Mutations in a minibinder against a Priestia peptidoglycan-binding domain-containing protein

The surface that the binder covered was a patch of loops and helix on a peptidoglycan-binding domain-containing protein from Priestia. A proline and a leucine lay exposed at the start of a target helix, with polar and charged side chains around them. The binder was a helical miniprotein of 66 residues. All structures and binding outcomes here were computed rather than measured.

The target sequence: MEAKAETRPTLRKGSHSSYVRDLQQSLKDVKYNTSVDGIFGTQTQNVVKEFQSDHRLSPDGIVGPLTWAALDENKVERKQFPVSTAITFGKKELGDNIVFSTDDRLRKDNNDKAYYRFVAKNKDWMDQGGSGTIGWYHIYKSGDVIEESN

The starting binder: QSLAAFFLRGTIRELERNMASGKADKADVAKIFERIHPHLRKALKDESDRRRLERARARVRAWAAQ

Modelled complex:
Amino acid sequence: MEAKAETRPTLRKGSHSSYVRDLQQSLKDVKYNTSVDGIFGTQTQNVVKEFQSDHRLSPDGIVGPLTWAALDENKVERKQFPVSTAITFGKKELGDNIVFSTDDRLRKDNNDKAYYRFVAKNKDWMDQGGSGTIGWYHIYKSGDVIEESN
Amino acid sequence: QSLAAFFLRGTIRELERNMASGKADKADVAKIFERIHPHLRKALKDESDRRRLERARARVRAWAAQ
């Protein structure tokens, strides 16, 4: 059984505990990969900052109750909106001749909507020696496929 | 001090860091805090701590309304 968010201590670089191991596993579960060793070092700090930024929290590398709650929510949201569903939406919108690549991270936009970020590439353009890059897209549970603005 | 009181202080410190940073989204922070609030209020036994929690809620709401 997982401890409730309100019982987990604040963790930061220098923390060394089973709670740090729980954090590292939670980050890995939501595709922010780091060593799962119970030692909060620079690698874990950088990954926490990435997660915080992607979830529109201050990227201070300090895991308090707000950061824990964001991690817990992300785990639930990933089950409800798997990346395979997002790929299906992307192919429906952009056509089947598209190769998608993603880091598999479910992010939040500035309206608190969860999305995956993809690069889309045209296979024919790649076969002709170019990068093939069509653009970067945000794909939402609604089925919306929105090109990332600069 | 109870475990809930430590969690309350951690929550307040994290809120203050987010509100001060200029890099946090007001709506996202407020939404996350509102999800924590009822569980933390239920766990707190000390009236002083409960008042501290409600002051924090008022601060987050005021900040998010700007």

At the outset, the binder's first helix lay across target Pro65 and Leu66, its connecting loop ran along target Arg56 to Pro59, and its second helix reached target Ala69, Glu73 and Asp112. Each trial made one mutation in the incumbent, the best binder so far, and was judged against it.

Trial 1. Changing binder Glu54 to Asp had a negative predicted effect. The glutamate, in the third helix, had no lasting contact with the target, and the variant could not be placed with confidence. The contacts did not explain this, though aspartate's lower preference for helices may have mattered.

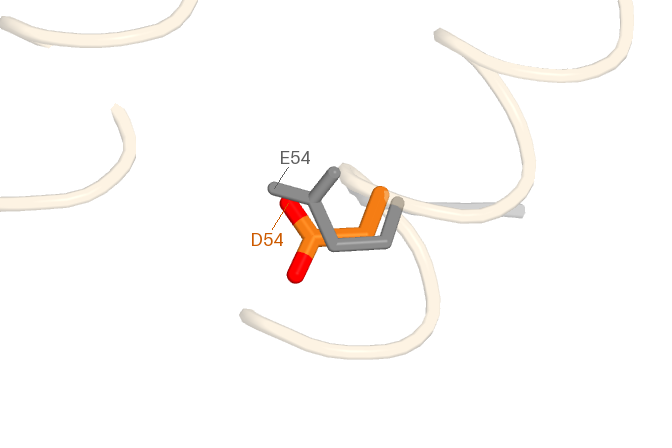
Binder Glu54 to Asp, with the old side chain in gray and the new in orange; target residues, blue in close-ups, are too distant to appear here. Here and below, any dashes link polar atoms that lie close in one sampled model; the text follows the consensus of the predictions, so the two can differ.

Trial 2. With Arg35 changed to Lys, the binder ranked better. In the second helix, the arginine had formed a salt bridge with target Glu73; lysine kept the bridge and also rested against that glutamate. Elsewhere, binder Ser21 gained a hydrogen bond to target Ser58. The smaller charged group may have allowed a closer fit, and Lys35 was carried forward.

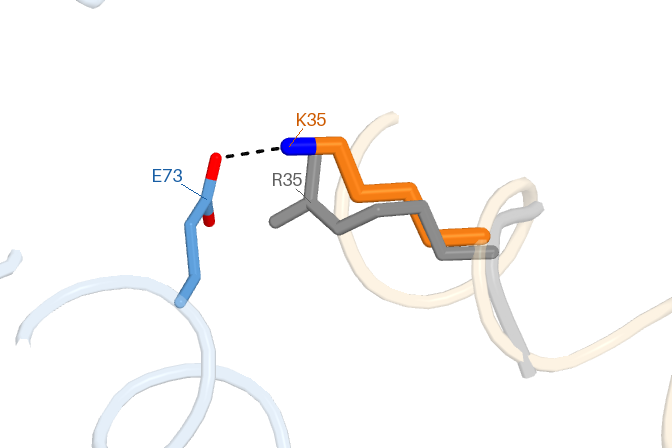
Binder Arg35 to Lys, beside target Glu73.

Trial 3. Binder Phe7 to Leu left the ranking about where it was. The ring, on the first helix, had leaned on target Pro65, whereas leucine met target Glu6. One contact apparently made up for the other, and the incumbent kept its phenylalanine.

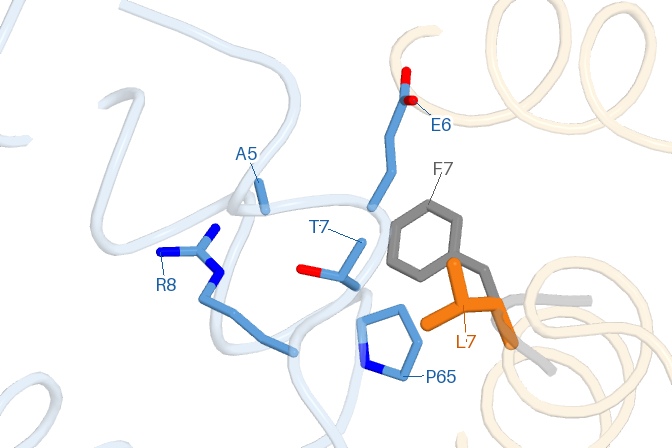
Binder Phe7 to Leu, with target Ala5, Glu6, Thr7, Arg8 and Pro65.

Trial 4. The predicted effect of binder Asp25 to Tyr was roughly neutral. This loop aspartate had lain against target Arg56, sharing a salt bridge and a backbone-to-backbone hydrogen bond with it; tyrosine kept only the packing. Binder Glu14 lost its hydrogen bond to target Gly64, and binder Lys23 and Ala24 parted from target Pro59 and Leu57, respectively. In possible compensation, binder Lys35 gained a salt bridge to target Asp112, though it also approached the like-charged target Lys108. The mutation was not kept.

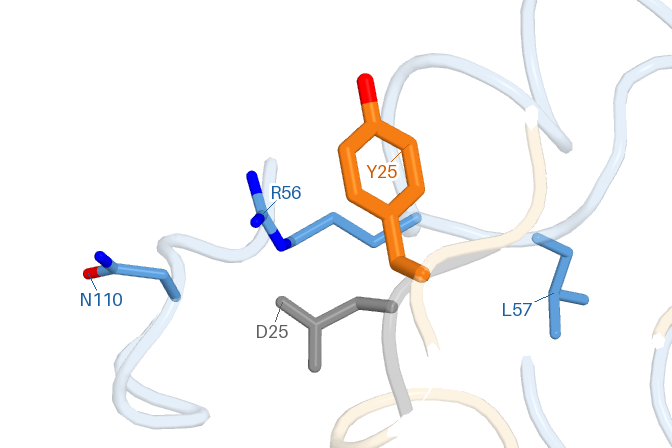
Binder Asp25 to Tyr, with target Arg56, Leu57 and Asn110.

Trial 5. Mutating Ile36 to Trp made the binder far less likely to bind, by the model. From the second helix, isoleucine had nestled against target Pro65, Leu66 and Ala69, a nonpolar patch suited to an aliphatic side chain. No reliable arrangement emerged with tryptophan, whose double ring was probably too large for the space.

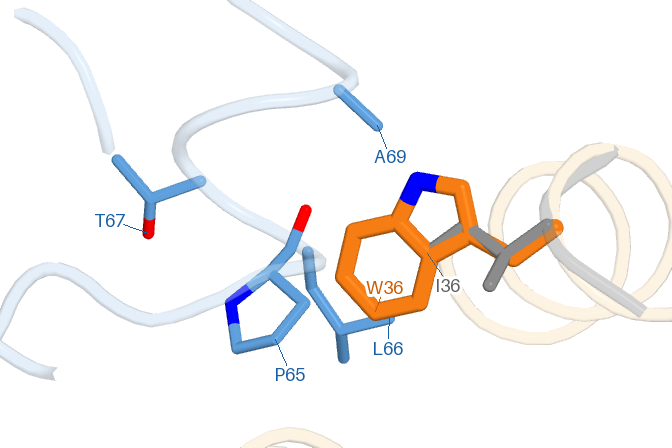
Binder Ile36 to Trp, overlaid on the incumbent's pose, with target Pro65, Leu66, Thr67 and Ala69.

Trial 6. Binder Phe33 to Ile underperformed heavily in silico. This second-helix phenylalanine had only grazed target Leu66, yet the variant's position on the target became uncertain. So light a contact hardly accounted for the loss; the ring may instead have supported the binder's own fold.

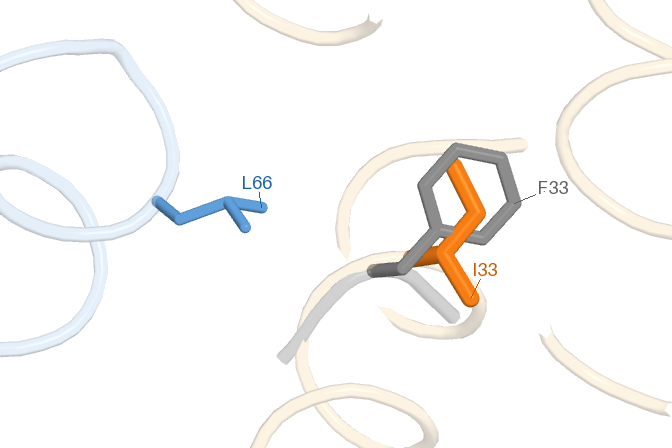
Binder Phe33 to Ile, overlaid on the incumbent's pose, near target Leu66.

Trial 7. Binder Glu14 to Leu was predicted to diminish binding sharply. From the first helix, glutamate had hydrogen-bonded to the backbone of target Gly64, Leu66 and Thr67 and to the Thr67 side chain, while lying against Gly64 and Leu66. The start of a helix exposes backbone NH groups, which make natural partners for a carboxylate. Leucine's side chain could accept no such bonds, and the variant had no dependable placement.

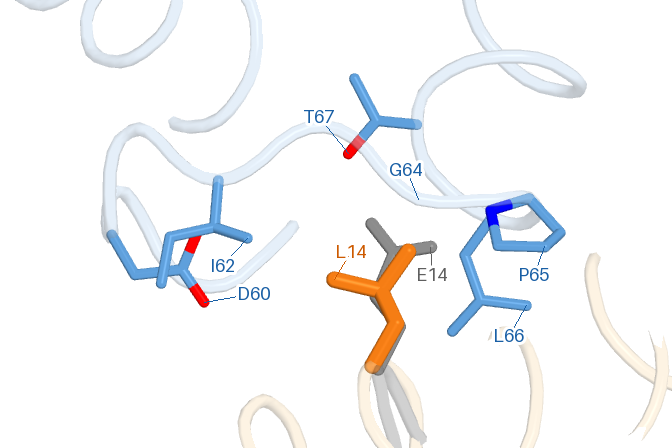
Binder Glu14 to Leu, overlaid on the incumbent's pose, with target Asp60, Ile62 and Gly64 through Thr67.

Trial 8. Binder Glu14 to Lys ranked far worse. The glutamate's hydrogen bonds around target Gly64 to Thr67 gave way to a complex that could not be modelled confidently. Lysine is long and polar, but it donates hydrogen bonds and carries a positive charge, both presumably unwelcome at this end of a helix.

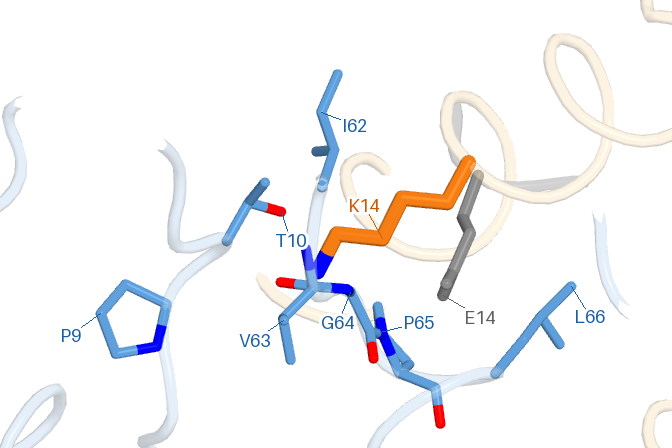
Binder Glu14 to Lys, overlaid on the incumbent's pose, with target Pro9, Thr10 and Ile62 through Leu66.

Trial 9. For binder Glu14 to Asn, the predicted effect was strongly negative. Once more, no convincing binding mode appeared. Asparagine can accept hydrogen bonds, but it is neutral and shorter than glutamate. Together, the replacements suggested that the target backbone here called for reach, negative charge or both, and Glu14 stayed.

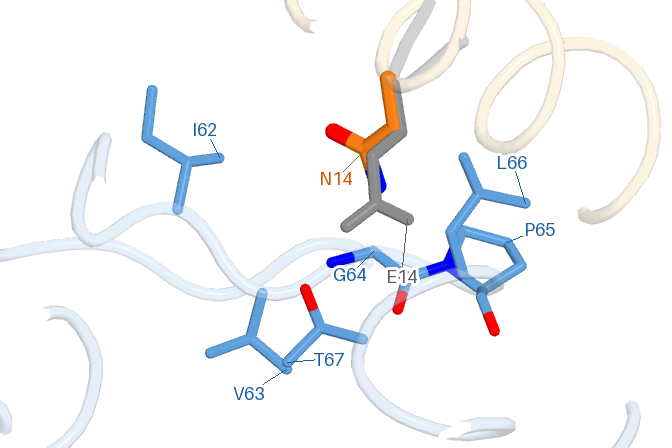
Binder Glu14 to Asn, overlaid on the incumbent's pose, with target Ile62 through Thr67.

Trial 10. With Leu3 changed to Tyr, the binder was about as likely to bind as before, by the model. Both side chains, near the beginning of the first helix, touched target Thr7. The aromatic ring and hydroxyl found no additional partner, and the incumbent stood.

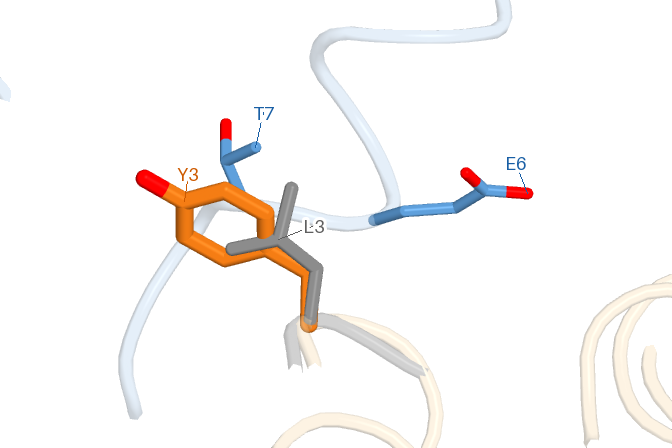
Binder Leu3 to Tyr, beside target Glu6 and Thr7.

Trial 11. Binder His37 to Tyr outperformed the incumbent in silico. Neither residue at this second-helix position held a steady contact with the target. Elsewhere, binder Ile32 picked up target Ala70, while binder Leu3 let go of target Thr7. The benefit was presumably indirect, perhaps through the seating of the helix, although the contacts did not establish a cause. Tyr37 joined Lys35 in the incumbent.

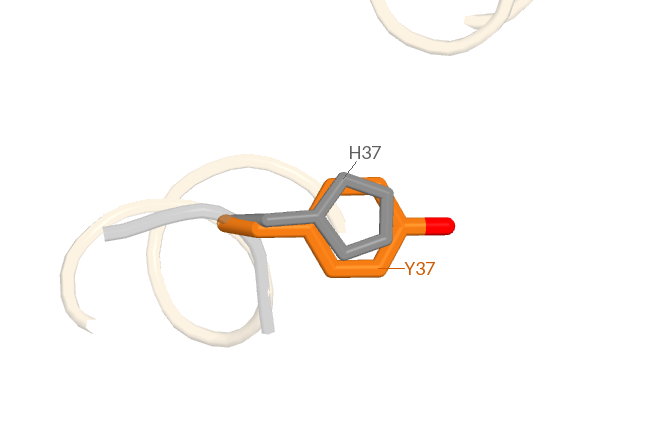
Binder His37 to Tyr, with no target residue near enough to be drawn.

Trial 12. Changing binder Asp25 to Trp gave a design that ranked far worse. Tryptophan retained the backbone hydrogen bond and packing with target Arg56 and reached target Asn110, but gave up the salt bridge. Binder Ala24 lost target Leu57, binder Ile32 shifted from target Ala70 to Leu57, and binder Lys35 no longer pressed against target Glu73. Because tyrosine had shed the same salt bridge at little cost, the greater bulk of tryptophan seemed the likelier cause.

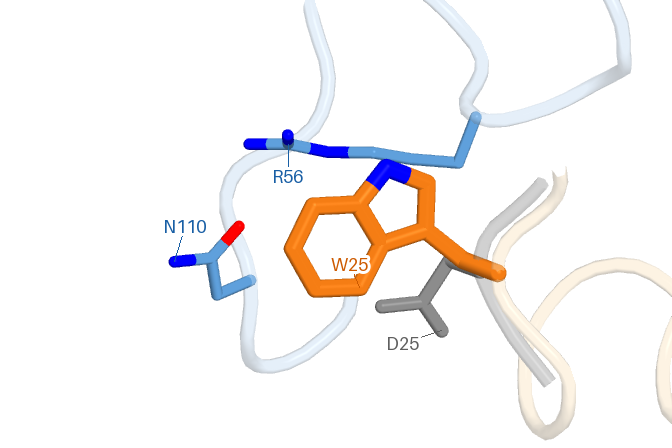
Binder Asp25 to Trp, with target Arg56 and Asn110.

Trial 13. Binder Ile32 to Thr was predicted to diminish binding greatly. Isoleucine, on the second helix, had spanned target Leu66 and Ala70, whereas threonine reached only Leu66. Both side chains branch close to the backbone, so the loss probably came from offering less nonpolar surface and bringing a hydroxyl into a greasy site.

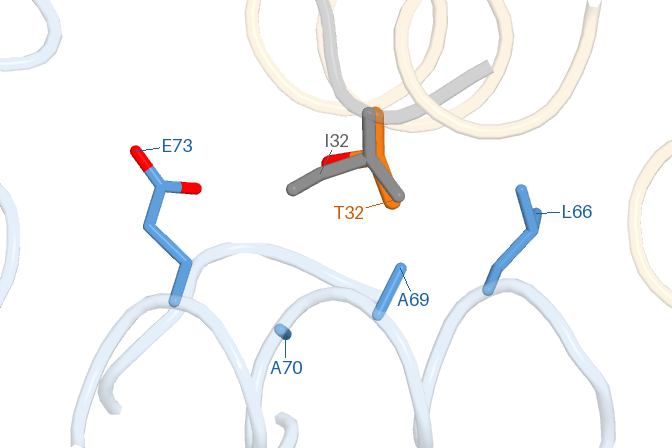
Binder Ile32 to Thr, with target Leu66, Ala69, Ala70 and Glu73.

Trial 14. After Phe33 was changed to Val, the binder was much less likely to bind, by the model. The ring had merely brushed target Leu66, but valine, like isoleucine earlier, left the complex poorly defined. This strengthened the inference that smaller, branched side chains could not fill a structural role played by phenylalanine.

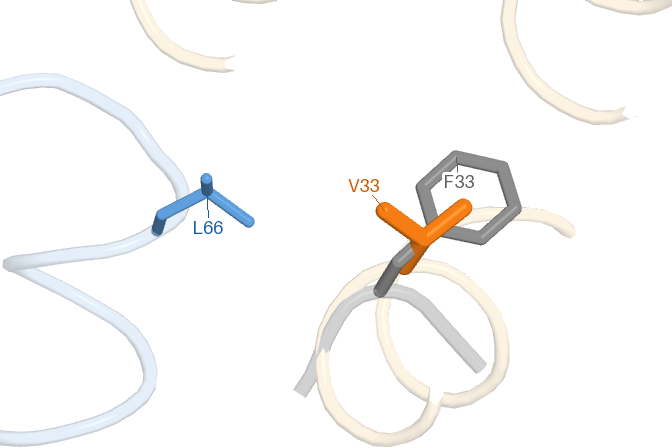
Binder Phe33 to Val, overlaid on the incumbent's pose, near target Leu66.

Trial 15. Binder Ile32 to Trp underperformed by a wide margin in silico. Where isoleucine had fitted against target Leu66 and Ala70, tryptophan yielded no trustworthy pose, probably because of crowding. Taken with the threonine result, this pointed to a site selective for both size and nonpolar character. Ile32 remained.

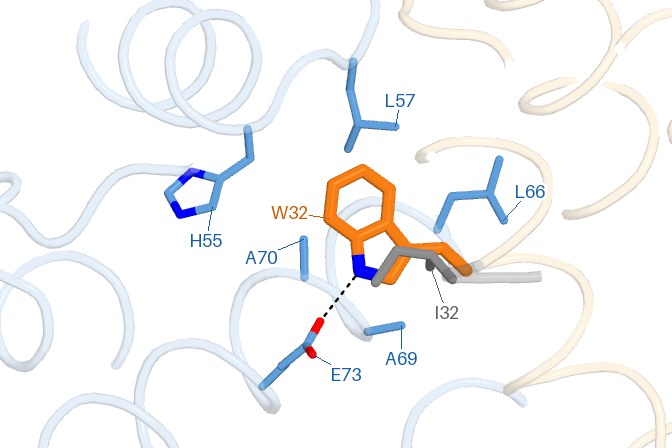
Binder Ile32 to Trp, overlaid on the incumbent's pose, with target His55, Leu57, Leu66, Ala69, Ala70 and Glu73.

Trial 16. Binder Asp28 to Arg was predicted to boost binding greatly. Early in the second helix, aspartate had formed a salt bridge with target Arg56 but also sat against target Asp112, a like charge. Arginine made salt bridges with target Asp112 and Glu73, hydrogen-bonded to the backbone and side chain of target His55, and lay along target Arg56 and Lys108. Turning repulsion into attraction, with a longer reach, apparently outweighed the lost bridge and the nearby positive charge of Lys108. Meanwhile, binder Ile32 traded target Ala70 for Leu57, and binder Lys35 lost its packing with target Glu73 while keeping the salt bridge. Arg28 was carried forward.

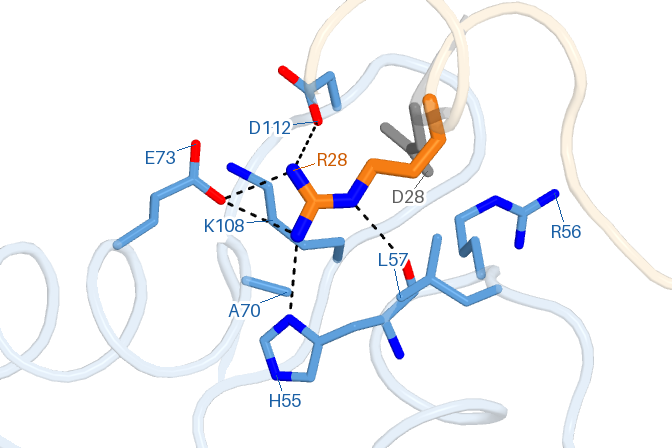
Binder Asp28 to Arg, among target residues including His55, Arg56, Glu73, Lys108 and Asp112.

Trial 17. Binder His39 to Arg ranked about level with the incumbent. The second-helix histidine had touched and hydrogen-bonded to target Glu2, while arginine only skimmed target Ala5 and Glu6. The bond near the target's amino terminus therefore seemed to contribute little. His39 was retained.

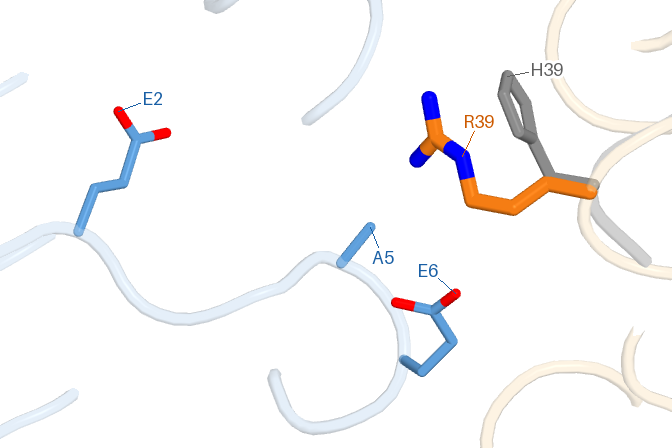
Binder His39 to Arg, with target Glu2, Ala5 and Glu6.

Trial 18. Mutating binder Asp25 to Asn had essentially no predicted effect. Asparagine preserved the backbone hydrogen bond and packing with target Arg56; it lost the salt bridge but touched target Asn110 and hydrogen-bonded to it. The negative charge again appeared dispensable, though the incumbent kept Asp25.

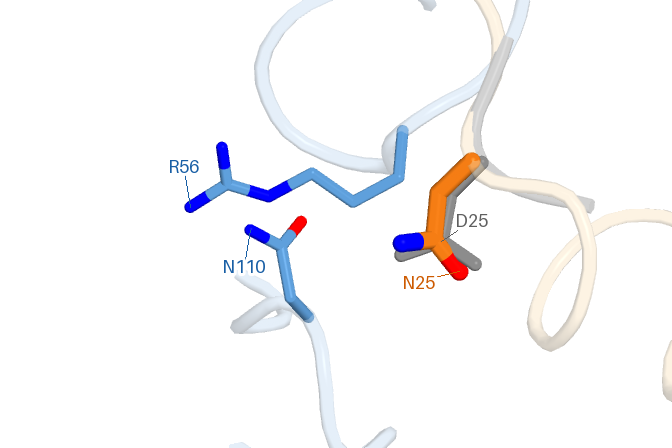
Binder Asp25 to Asn, with target Arg56 and Asn110.

Trial 19. Binder Ile36 to Val performed on a par with the incumbent in silico. Valine stayed against target Pro65 but no longer reached Leu66 or Ala69. Binder Ile32 moved from target Leu57 to Ala70, and binder Phe6 lost touch with target Pro9. This site seemed to tolerate a small trim far more readily than the bulk of tryptophan. The mutation was not adopted.

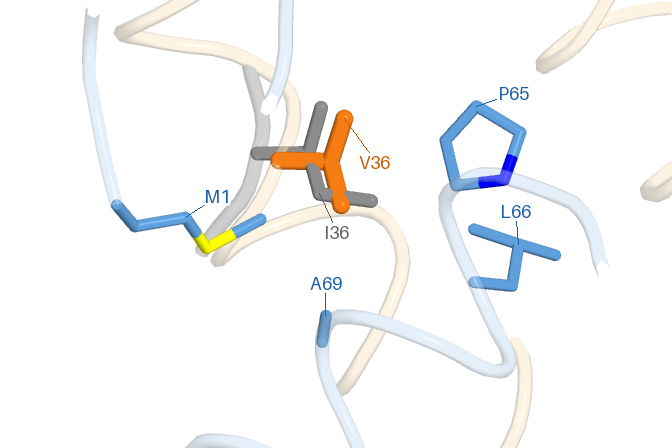
Binder Ile36 to Val, with target Met1, Pro65, Leu66 and Ala69.

The best design overall was the one from trial 16, combining Arg35 to Lys, His37 to Tyr and Asp28 to Arg. It ranked far better than the starting binder, and its interface was predicted with confidence.

Its sequence: QSLAAFFLRGTIRELERNMASGKADKARVAKIFEKIYPHLRKALKDESDRRRLERARARVRAWAAQ

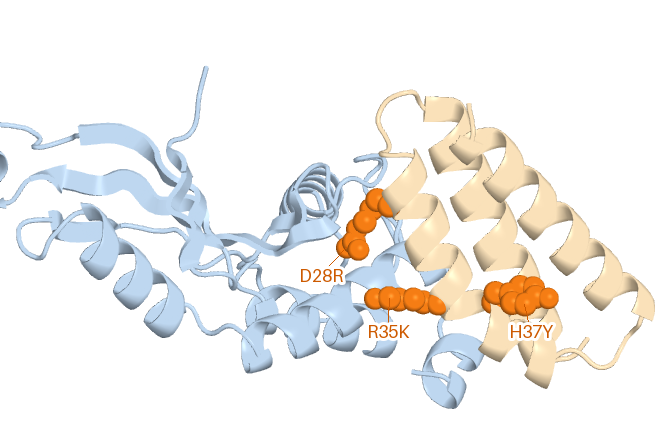
The whole final complex, with the target in pale blue, the binder in pale orange, and the changed binder side chains Arg28, Lys35 and Tyr37 as orange spheres.

So what did this target want from a binder? At the center, the predictions favored glutamate at binder position 14, accepting hydrogen bonds from target Gly64, Leu66 and Thr67. Beside it, they favored medium-sized aliphatic side chains over the patch around target Pro65 and Leu66: isoleucine at binder position 32, and isoleucine or valine at 36. Facing target Glu73 and Asp112, they favored positive charge, with arginine at binder position 28 and lysine at 35. Binder Phe33 and Tyr37 were also preferred, presumably for indirect support.

The predictions allowed some freedom at binder positions 3, 7 and 39, and accepted aspartate, asparagine or tyrosine at 25. They favored avoiding tryptophan at binder positions 25, 32 and 36, threonine at 32, smaller branched residues at 33, aspartate at 28 or 54, and leucine, lysine or asparagine in place of Glu14.